Side-chain edits in a nanobody modelled against a Pantoea ArsR-family regulator

A protein surface that mixes polar and greasy side chains poses a double problem: a binder must cover the hydrocarbon while replacing the hydrogen bonds that polar groups would otherwise make with water. The site examined here, on an ArsR-family transcriptional regulator from Pantoea, was of this kind, and the binder was a 114-residue nanobody. All structures and changes in binding were computed from predicted interfaces, and none was measured.

Target sequence: MTTFANNSRLLAQCLRILGHPDRLHIAFTLSQHPATVAELEATTRIAQPYLSQHLASLRKAQLLVATRTARSVTYRLSSGLPENLISALLLADQ

Starting nanobody: QVQLVETGGGLVQPGGSLRLSCTASGFTSNYYIRTWYRQAPGKQRELVAVIFDGSGNTNYTDSVRGRFTISRDNTKNMVYLQMNSLKPEDTAVYYCNVYRSESWGQGTQVTVSS

Numbering is sequential along each chain, with no antibody scheme applied. Initially, the nanobody's CDR1 residues Tyr31, Tyr32 and Ile33 lay against target Ser31, His33, Pro34 and Arg76, and Tyr99 of CDR3 also touched His33. CDR2 and framework Leu47 faced the target helix running from Glu83 to Leu91. Each variant was built on the running best and compared with it.

The first variant combined I33T and Y99K, and the modelled interface improved. Binder Ile33 had simply rested against target Ser31. The more polar threonine hydrogen-bonded to the backbone of that serine, packed against target Gln32 and made a main-chain hydrogen bond with it. Binder Lys99 kept the tyrosine's contact with target His33. The contributions could not be separated, and both edits were carried forward.

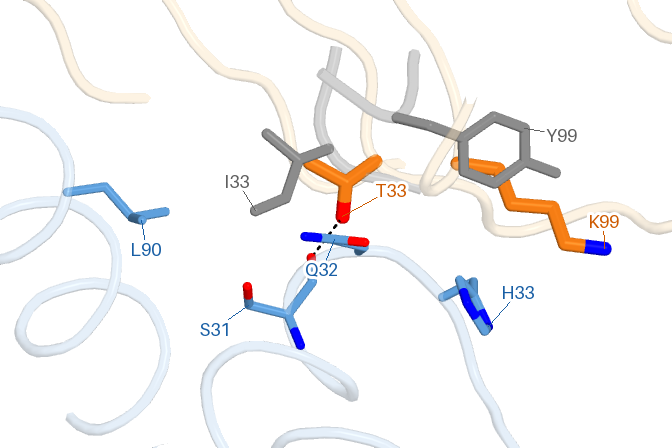
I33T and Y99K near target Ser31, Gln32, His33 and Leu90, with old side chains in gray, new ones in orange and target residues in blue. Each close-up shows one of several predicted models, with close polar atoms joined by dashes; the description keeps to bonds found in a majority of the models.

With F52H, N57T and K99N, the modelled interface deteriorated sharply, and no reliable binding geometry emerged. In CDR2, Phe52 had packed against target Ser31, Glu83 and Ser87, while Asn57 had hydrogen-bonded to target Glu83 and Asn84. A more polar ring and a shorter hydrogen-bonding group may have served these sites poorly, though shortening binder Lys99 could also have contributed.

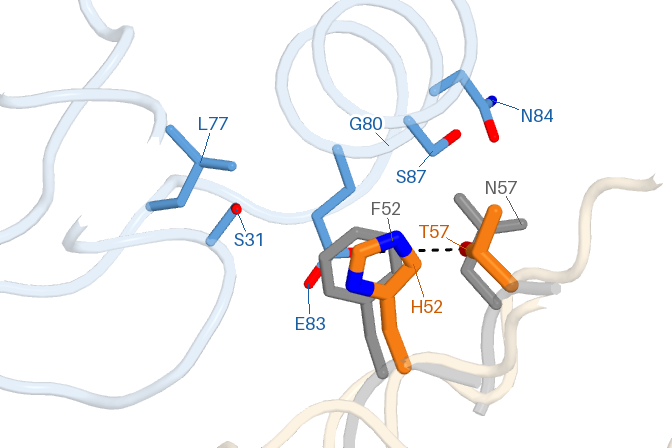
F52H and N57T with target Ser31, Leu77, Gly80, Glu83, Asn84 and Ser87.

F52W, K99S and R100D together made the modelled interaction much weaker. Binder Trp52 kept target Glu83 and Ser87 but lost target Ser31. Binder Ser99 left target His33 for Gln32, and both it and Asp100 hydrogen-bonded there. Meanwhile, binder Thr33 lost its hydrogen bonds and packing, so the new CDR3 bonds apparently came at the expense of CDR1.

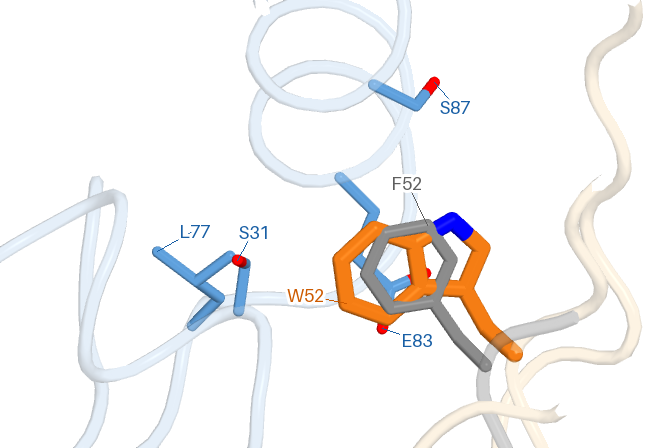
F52W with target Ser31, Leu77, Glu83 and Ser87.

The next variant carried T33L, K99Y and E102D, and its modelled interaction was stronger. Binder Leu33 gave up the threonine's bond to target Ser31 but retained the packing and main-chain bond with target Gln32, suggesting that a hydroxyl was dispensable here. Binder Tyr99 and Arg100 also packed against Gln32, and Leu47 gained contact with target Leu90. Binder residue 102 had no lasting contact in either form. This variant became the running best.

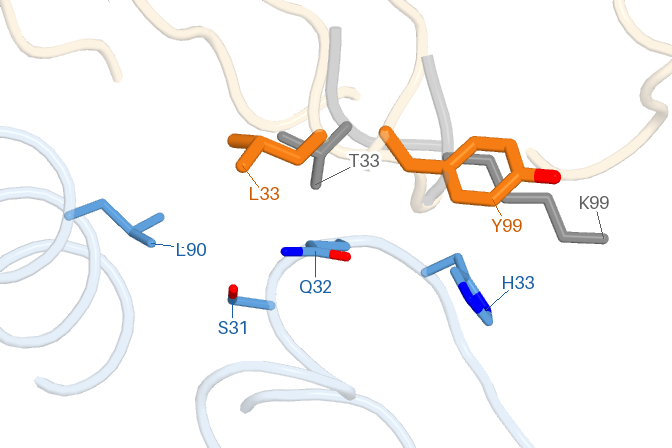
T33L and K99Y with target Ser31, Gln32, His33 and Leu90.

S55A alone caused a large deterioration of the modelled interface. Binder Ser55 had hydrogen-bonded to target Glu83, whereas alanine found no steady partner. Further away, binder Tyr31 lost target Pro34 and Arg100 lost target Gln32, although binder Tyr32 gained a main-chain bond to Gln32. Since only a hydroxyl was removed, its bond to the carboxylate was probably an important anchor.

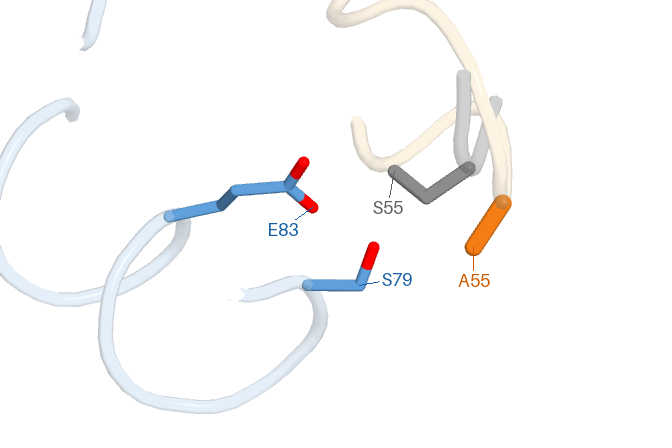
S55A with target Ser79 and Glu83.

After R100I in CDR3, the modelled interaction was weaker. Arginine had packed against target Gln32, and isoleucine touched both Gln32 and His33, so the contacts did not explain the loss. A branched hydrocarbon may have suited this polar edge less well than a flexible, charged side chain.

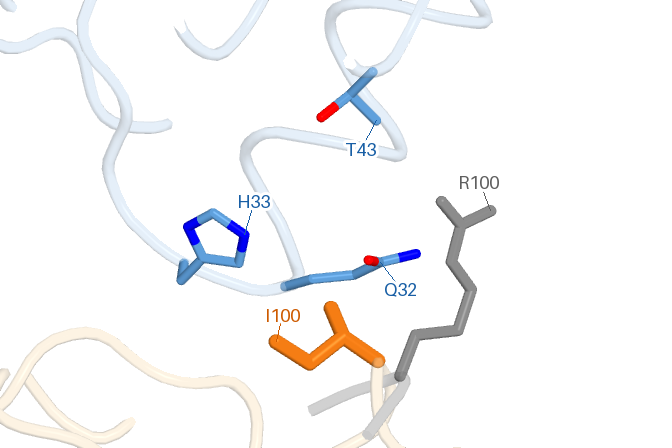
R100I with target Gln32, His33 and Thr43.

Combining Y32N, V50E and F52R left the modelled interface far poorer, with no dependable placement of the nanobody. The edits removed binder Tyr32's ring from target His33 and put charges at Val50, which had grazed target Ser87, and at Phe52. Charged groups are costly to bury, which may have compounded the loss of aromatic packing.

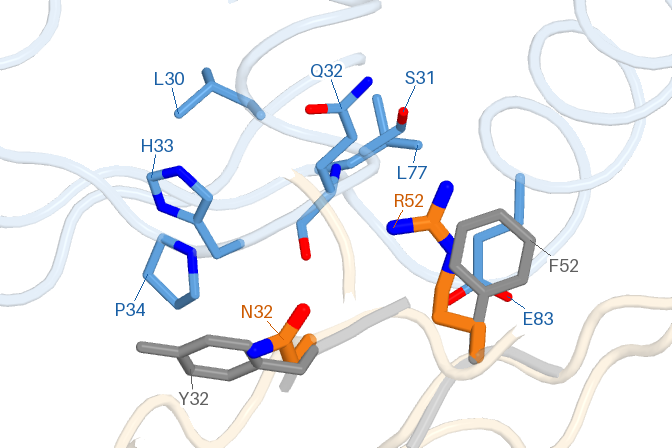
F52R and Y32N, laid onto the earlier design's pose, with target Leu30, Ser31, Gln32, His33, Pro34, Leu77 and Glu83.

F52R paired with N57Q also weakened the modelled interaction greatly and left the binding geometry unresolved. Arginine could in principle pair with target Glu83, but it lacks the phenyl ring that had packed there. Glutamine kept the amide of binder Asn57 on a longer tether, possibly misplacing it relative to target Glu83 and Asn84.

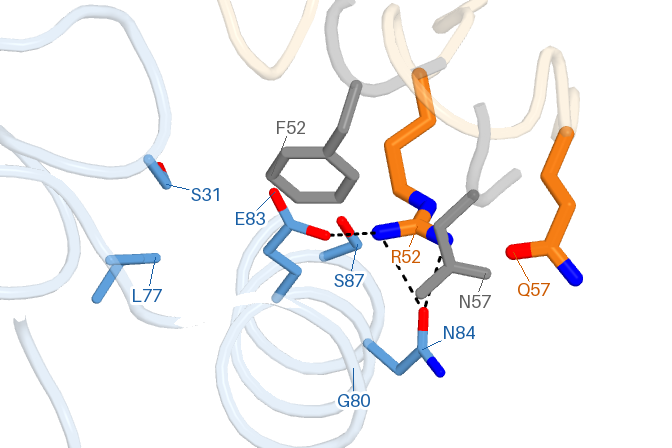
F52R and N57Q with target Ser31, Leu77, Gly80, Glu83, Asn84 and Ser87.

When F52W and Y99W enlarged two aromatic residues, the modelled interface deteriorated. Binder Trp52 reached target Leu77 and Ile86 and hydrogen-bonded to Ser87, while Trp99 spread from target Gln32 to Ser31 and Leu90. However, binder Asn59 lost its own bond to Ser87, and Leu33 lost its main-chain bond to Gln32. The larger rings seemed to displace existing interactions as they added new ones.

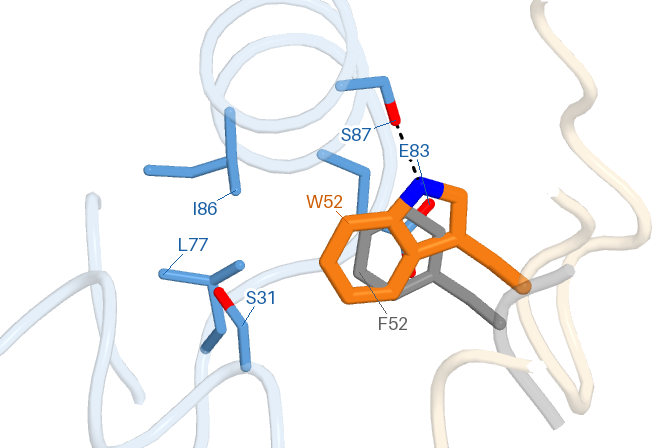
F52W with target Ser31, Leu77, Glu83, Ile86 and Ser87.

Y32N, L33Q and F52W gave a much weaker modelled interaction. Binder Asn32 made new hydrogen bonds to target Leu30, Gln32 and Arg76, and binder Gln33 exchanged the leucine's hold on Gln32 for a bond to the target's Ser31 backbone. Trp52 again bonded to target Ser87 while binder Asn59 lost that bond, and binder Tyr31 left target Pro34. The added polar contacts evidently did not repay what was disturbed.

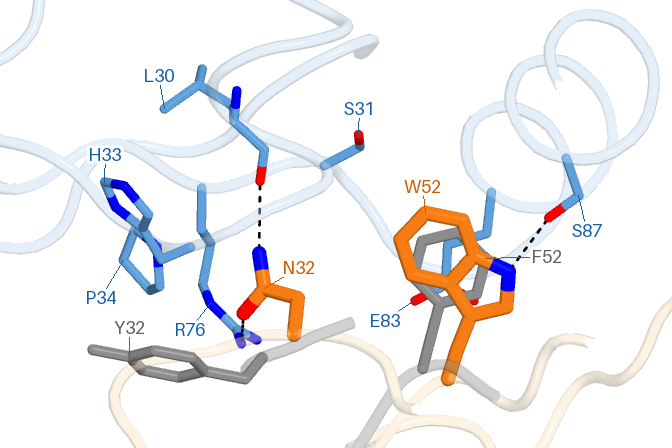
F52W and Y32N with target Leu30, Ser31, His33, Pro34, Arg76, Glu83 and Ser87.

The CDR2 edits F52L, S55T and N59V produced a steep decline in the modelled interface, and no convincing complex was predicted. Valine could not reproduce binder Asn59's side-chain hydrogen bond to target Ser87, and leucine lacked the flat face of Phe52. Threonine preserved a hydroxyl for target Glu83, though with an added methyl group. Any of these changes could have been responsible.

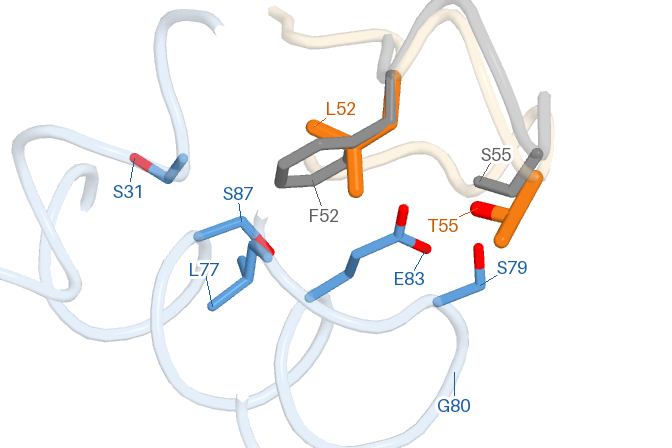
F52L and S55T, laid onto the earlier design's pose, with target Ser31, Leu77, Ser79, Gly80, Glu83 and Ser87.

With F52N and V98L, the modelled interaction became far weaker and the nanobody's position uncertain. Binder Val98 had made no steady target contact, so the likelier cause was replacing Phe52's ring with a small amide between target Ser31 and the helix. An indirect effect of Leu98 on CDR3 remained possible.

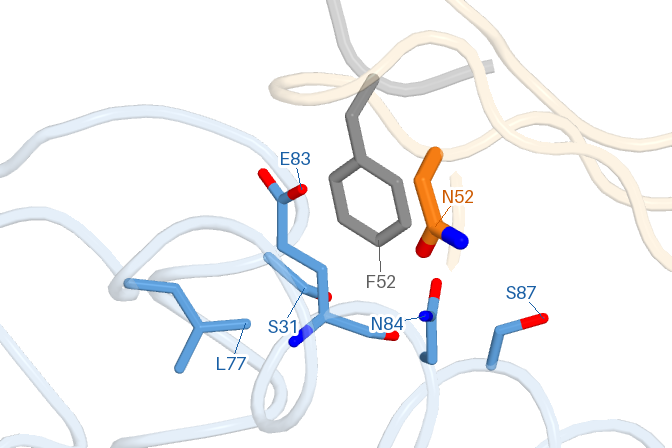
F52N with target Ser31, Leu77, Glu83, Asn84 and Ser87.

Y99K, made on its own, improved the modelled interface. Binder Tyr99 had packed against target Gln32, whereas lysine lay against both Gln32 and His33. Its flexible chain may have followed this polar surface better than a rigid ring. The edit joined the running best, and it suggested that the earlier gain accompanying K99Y had come from T33L, E102D or both.

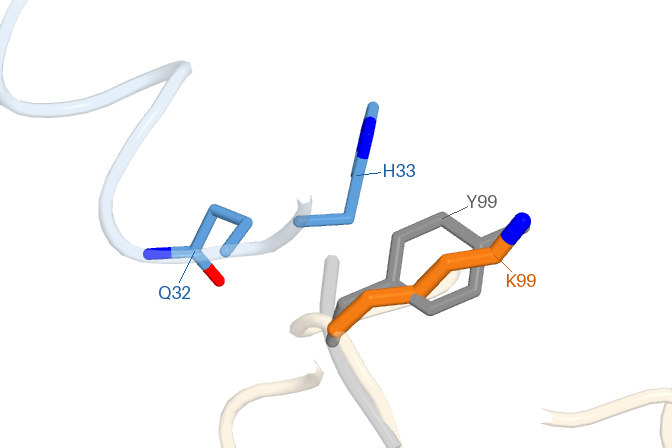
Y99K with target Gln32 and His33.

A variant bearing L33F, F52L and S55R showed a severe deterioration of the modelled interface, with no settled binding mode. It placed a bulkier residue against target Gln32, removed the binder's ring at position 52 and replaced the Ser55 hydroxyl. Arginine complements target Glu83 in charge, but was perhaps too long for a site that serine had reached.

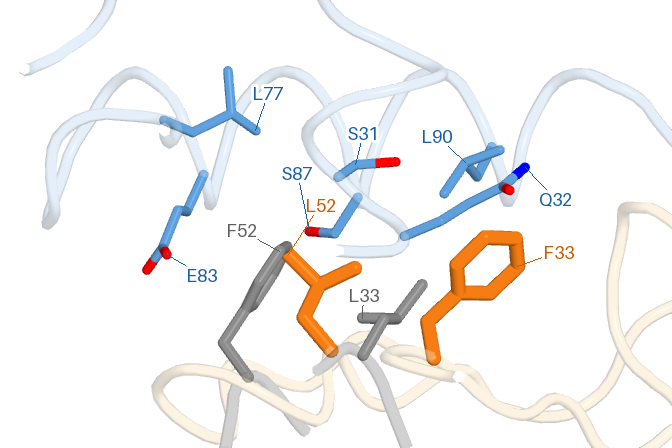
F52L and L33F with target Ser31, Gln32, Leu77, Glu83, Ser87 and Leu90.

Y31D in CDR1 left the modelled interaction essentially unchanged. Aspartate touched target Pro34 and Arg76, as tyrosine had, so the ring appeared unnecessary. Placing a negative charge near that arginine brought no clear advantage, and the edit was not retained.

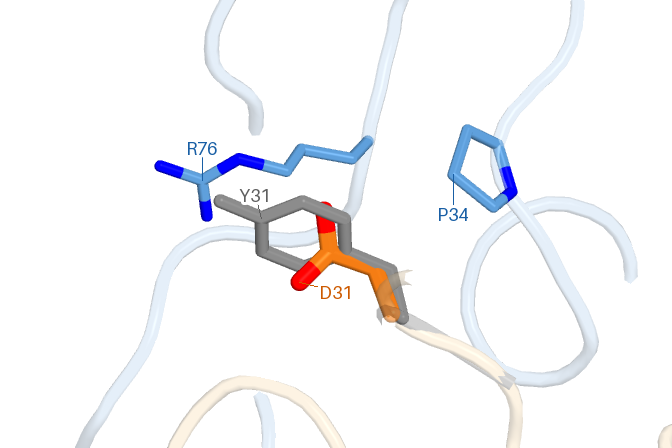
Y31D with target Pro34 and Arg76.

Y31N, N57Y and N59D made the modelled interaction much weaker, and the complex could not be placed with confidence. Because binder position 31 had tolerated aspartate, the CDR2 edits were the stronger suspects. Tyrosine replaced the compact amide that had bonded to target Glu83 and Asn84, while aspartate brought a charge beside target Ser87 and Leu91.

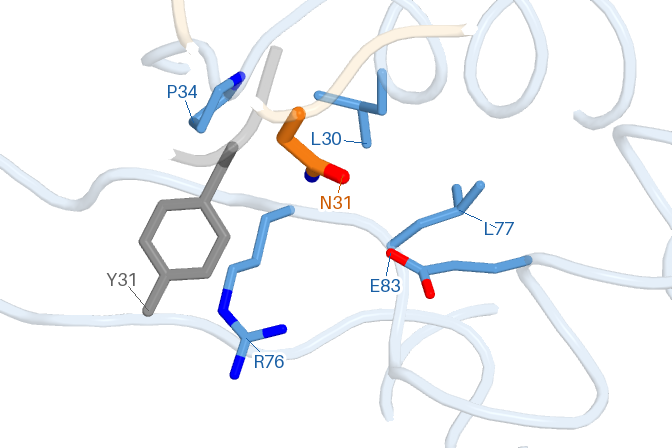
Y31N with target Leu30, Pro34, Arg76, Leu77 and Glu83.

Following G54A and K99Y, the modelled interface deteriorated. Binder Tyr99 only brushed target Gln32 and His33, against which lysine had packed, in agreement with the isolated comparison at this position. Binder residue 54 had no steady contact before or after, although losing glycine could have restricted the CDR2 turn.

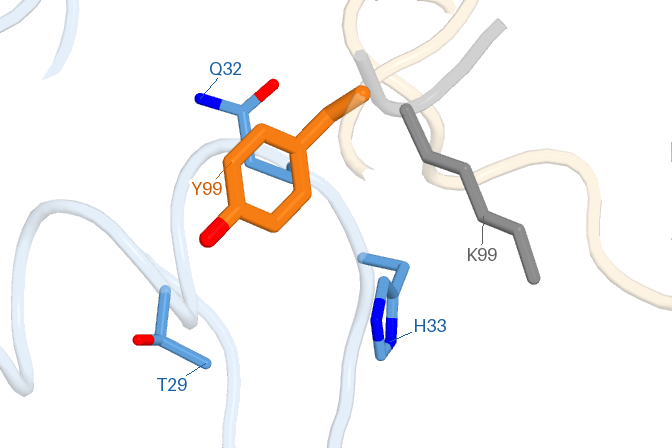
K99Y with target Thr29, Gln32 and His33.

Y31D combined with R100H made no appreciable difference to the modelled interface. Binder Asp31 touched target Pro34 but not Arg76. His100 preserved the arginine's packing against target Gln32 and added a backbone hydrogen bond to it, consistent with tolerance for another polar residue here. Neither edit was kept.

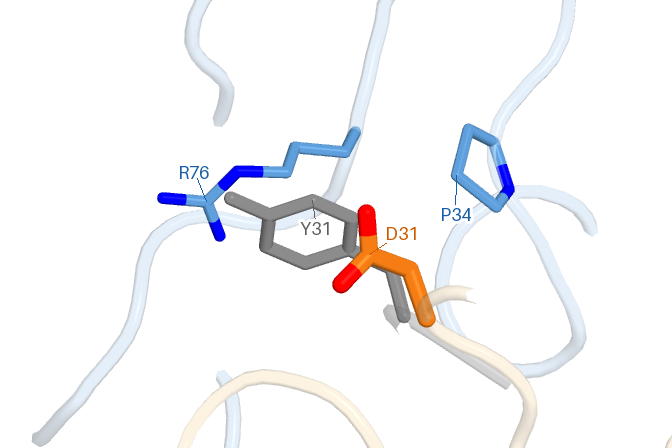
Y31D with target Pro34 and Arg76.

The best design overall was therefore the variant made by Y99K alone, which differed from the start by I33L, Y99K and E102D. Its interface was predicted with confidence, and its modelled interaction was far stronger than that of the starting nanobody.

Final nanobody: QVQLVETGGGLVQPGGSLRLSCTASGFTSNYYLRTWYRQAPGKQRELVAVIFDGSGNTNYTDSVRGRFTISRDNTKNMVYLQMNSLKPEDTAVYYCNVKRSDSWGQGTQVTVSS

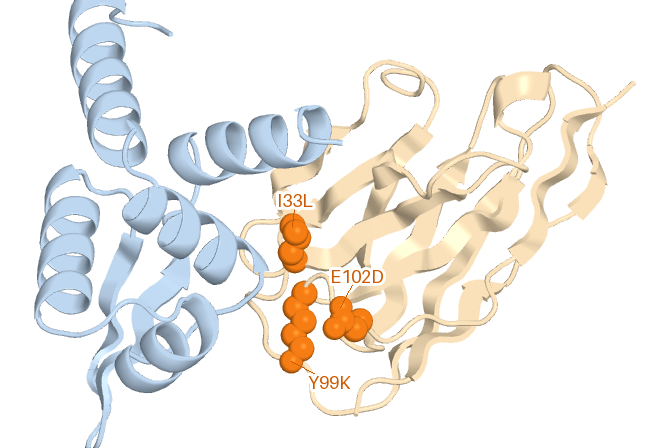
The final complex, with the target in pale blue, the binder in pale orange and side chains that differ from the start as orange spheres.

The predictions favored a binder whose CDR2 fitted the target helix with compact polar groups: Ser55 bonded to target Glu83, Asn57 to Glu83 and Asn84, and Asn59 to Ser87. Of these, only Ser55 was tested alone. They also favored Phe52 packed against target Ser31, Glu83 and Ser87, since every variant replacing it fared worse, although each carried other edits. Framework Leu47, never varied, covered target Leu90 and Leu91 and bonded through its backbone to Gln94.

Around target Gln32, His33 and Pro34, the predictions favored binder Leu33 with its main-chain hydrogen bond, Tyr32 as a packing residue, lysine over tyrosine at position 99, and arginine or histidine at position 100. Binder position 31 accepted tyrosine or aspartate, and the role of Asp102 remained unexplained. The changes to avoid were removing the Ser55 hydroxyl, placing isoleucine at position 100, and adding bulk or polar contacts that displaced established hydrogen bonds.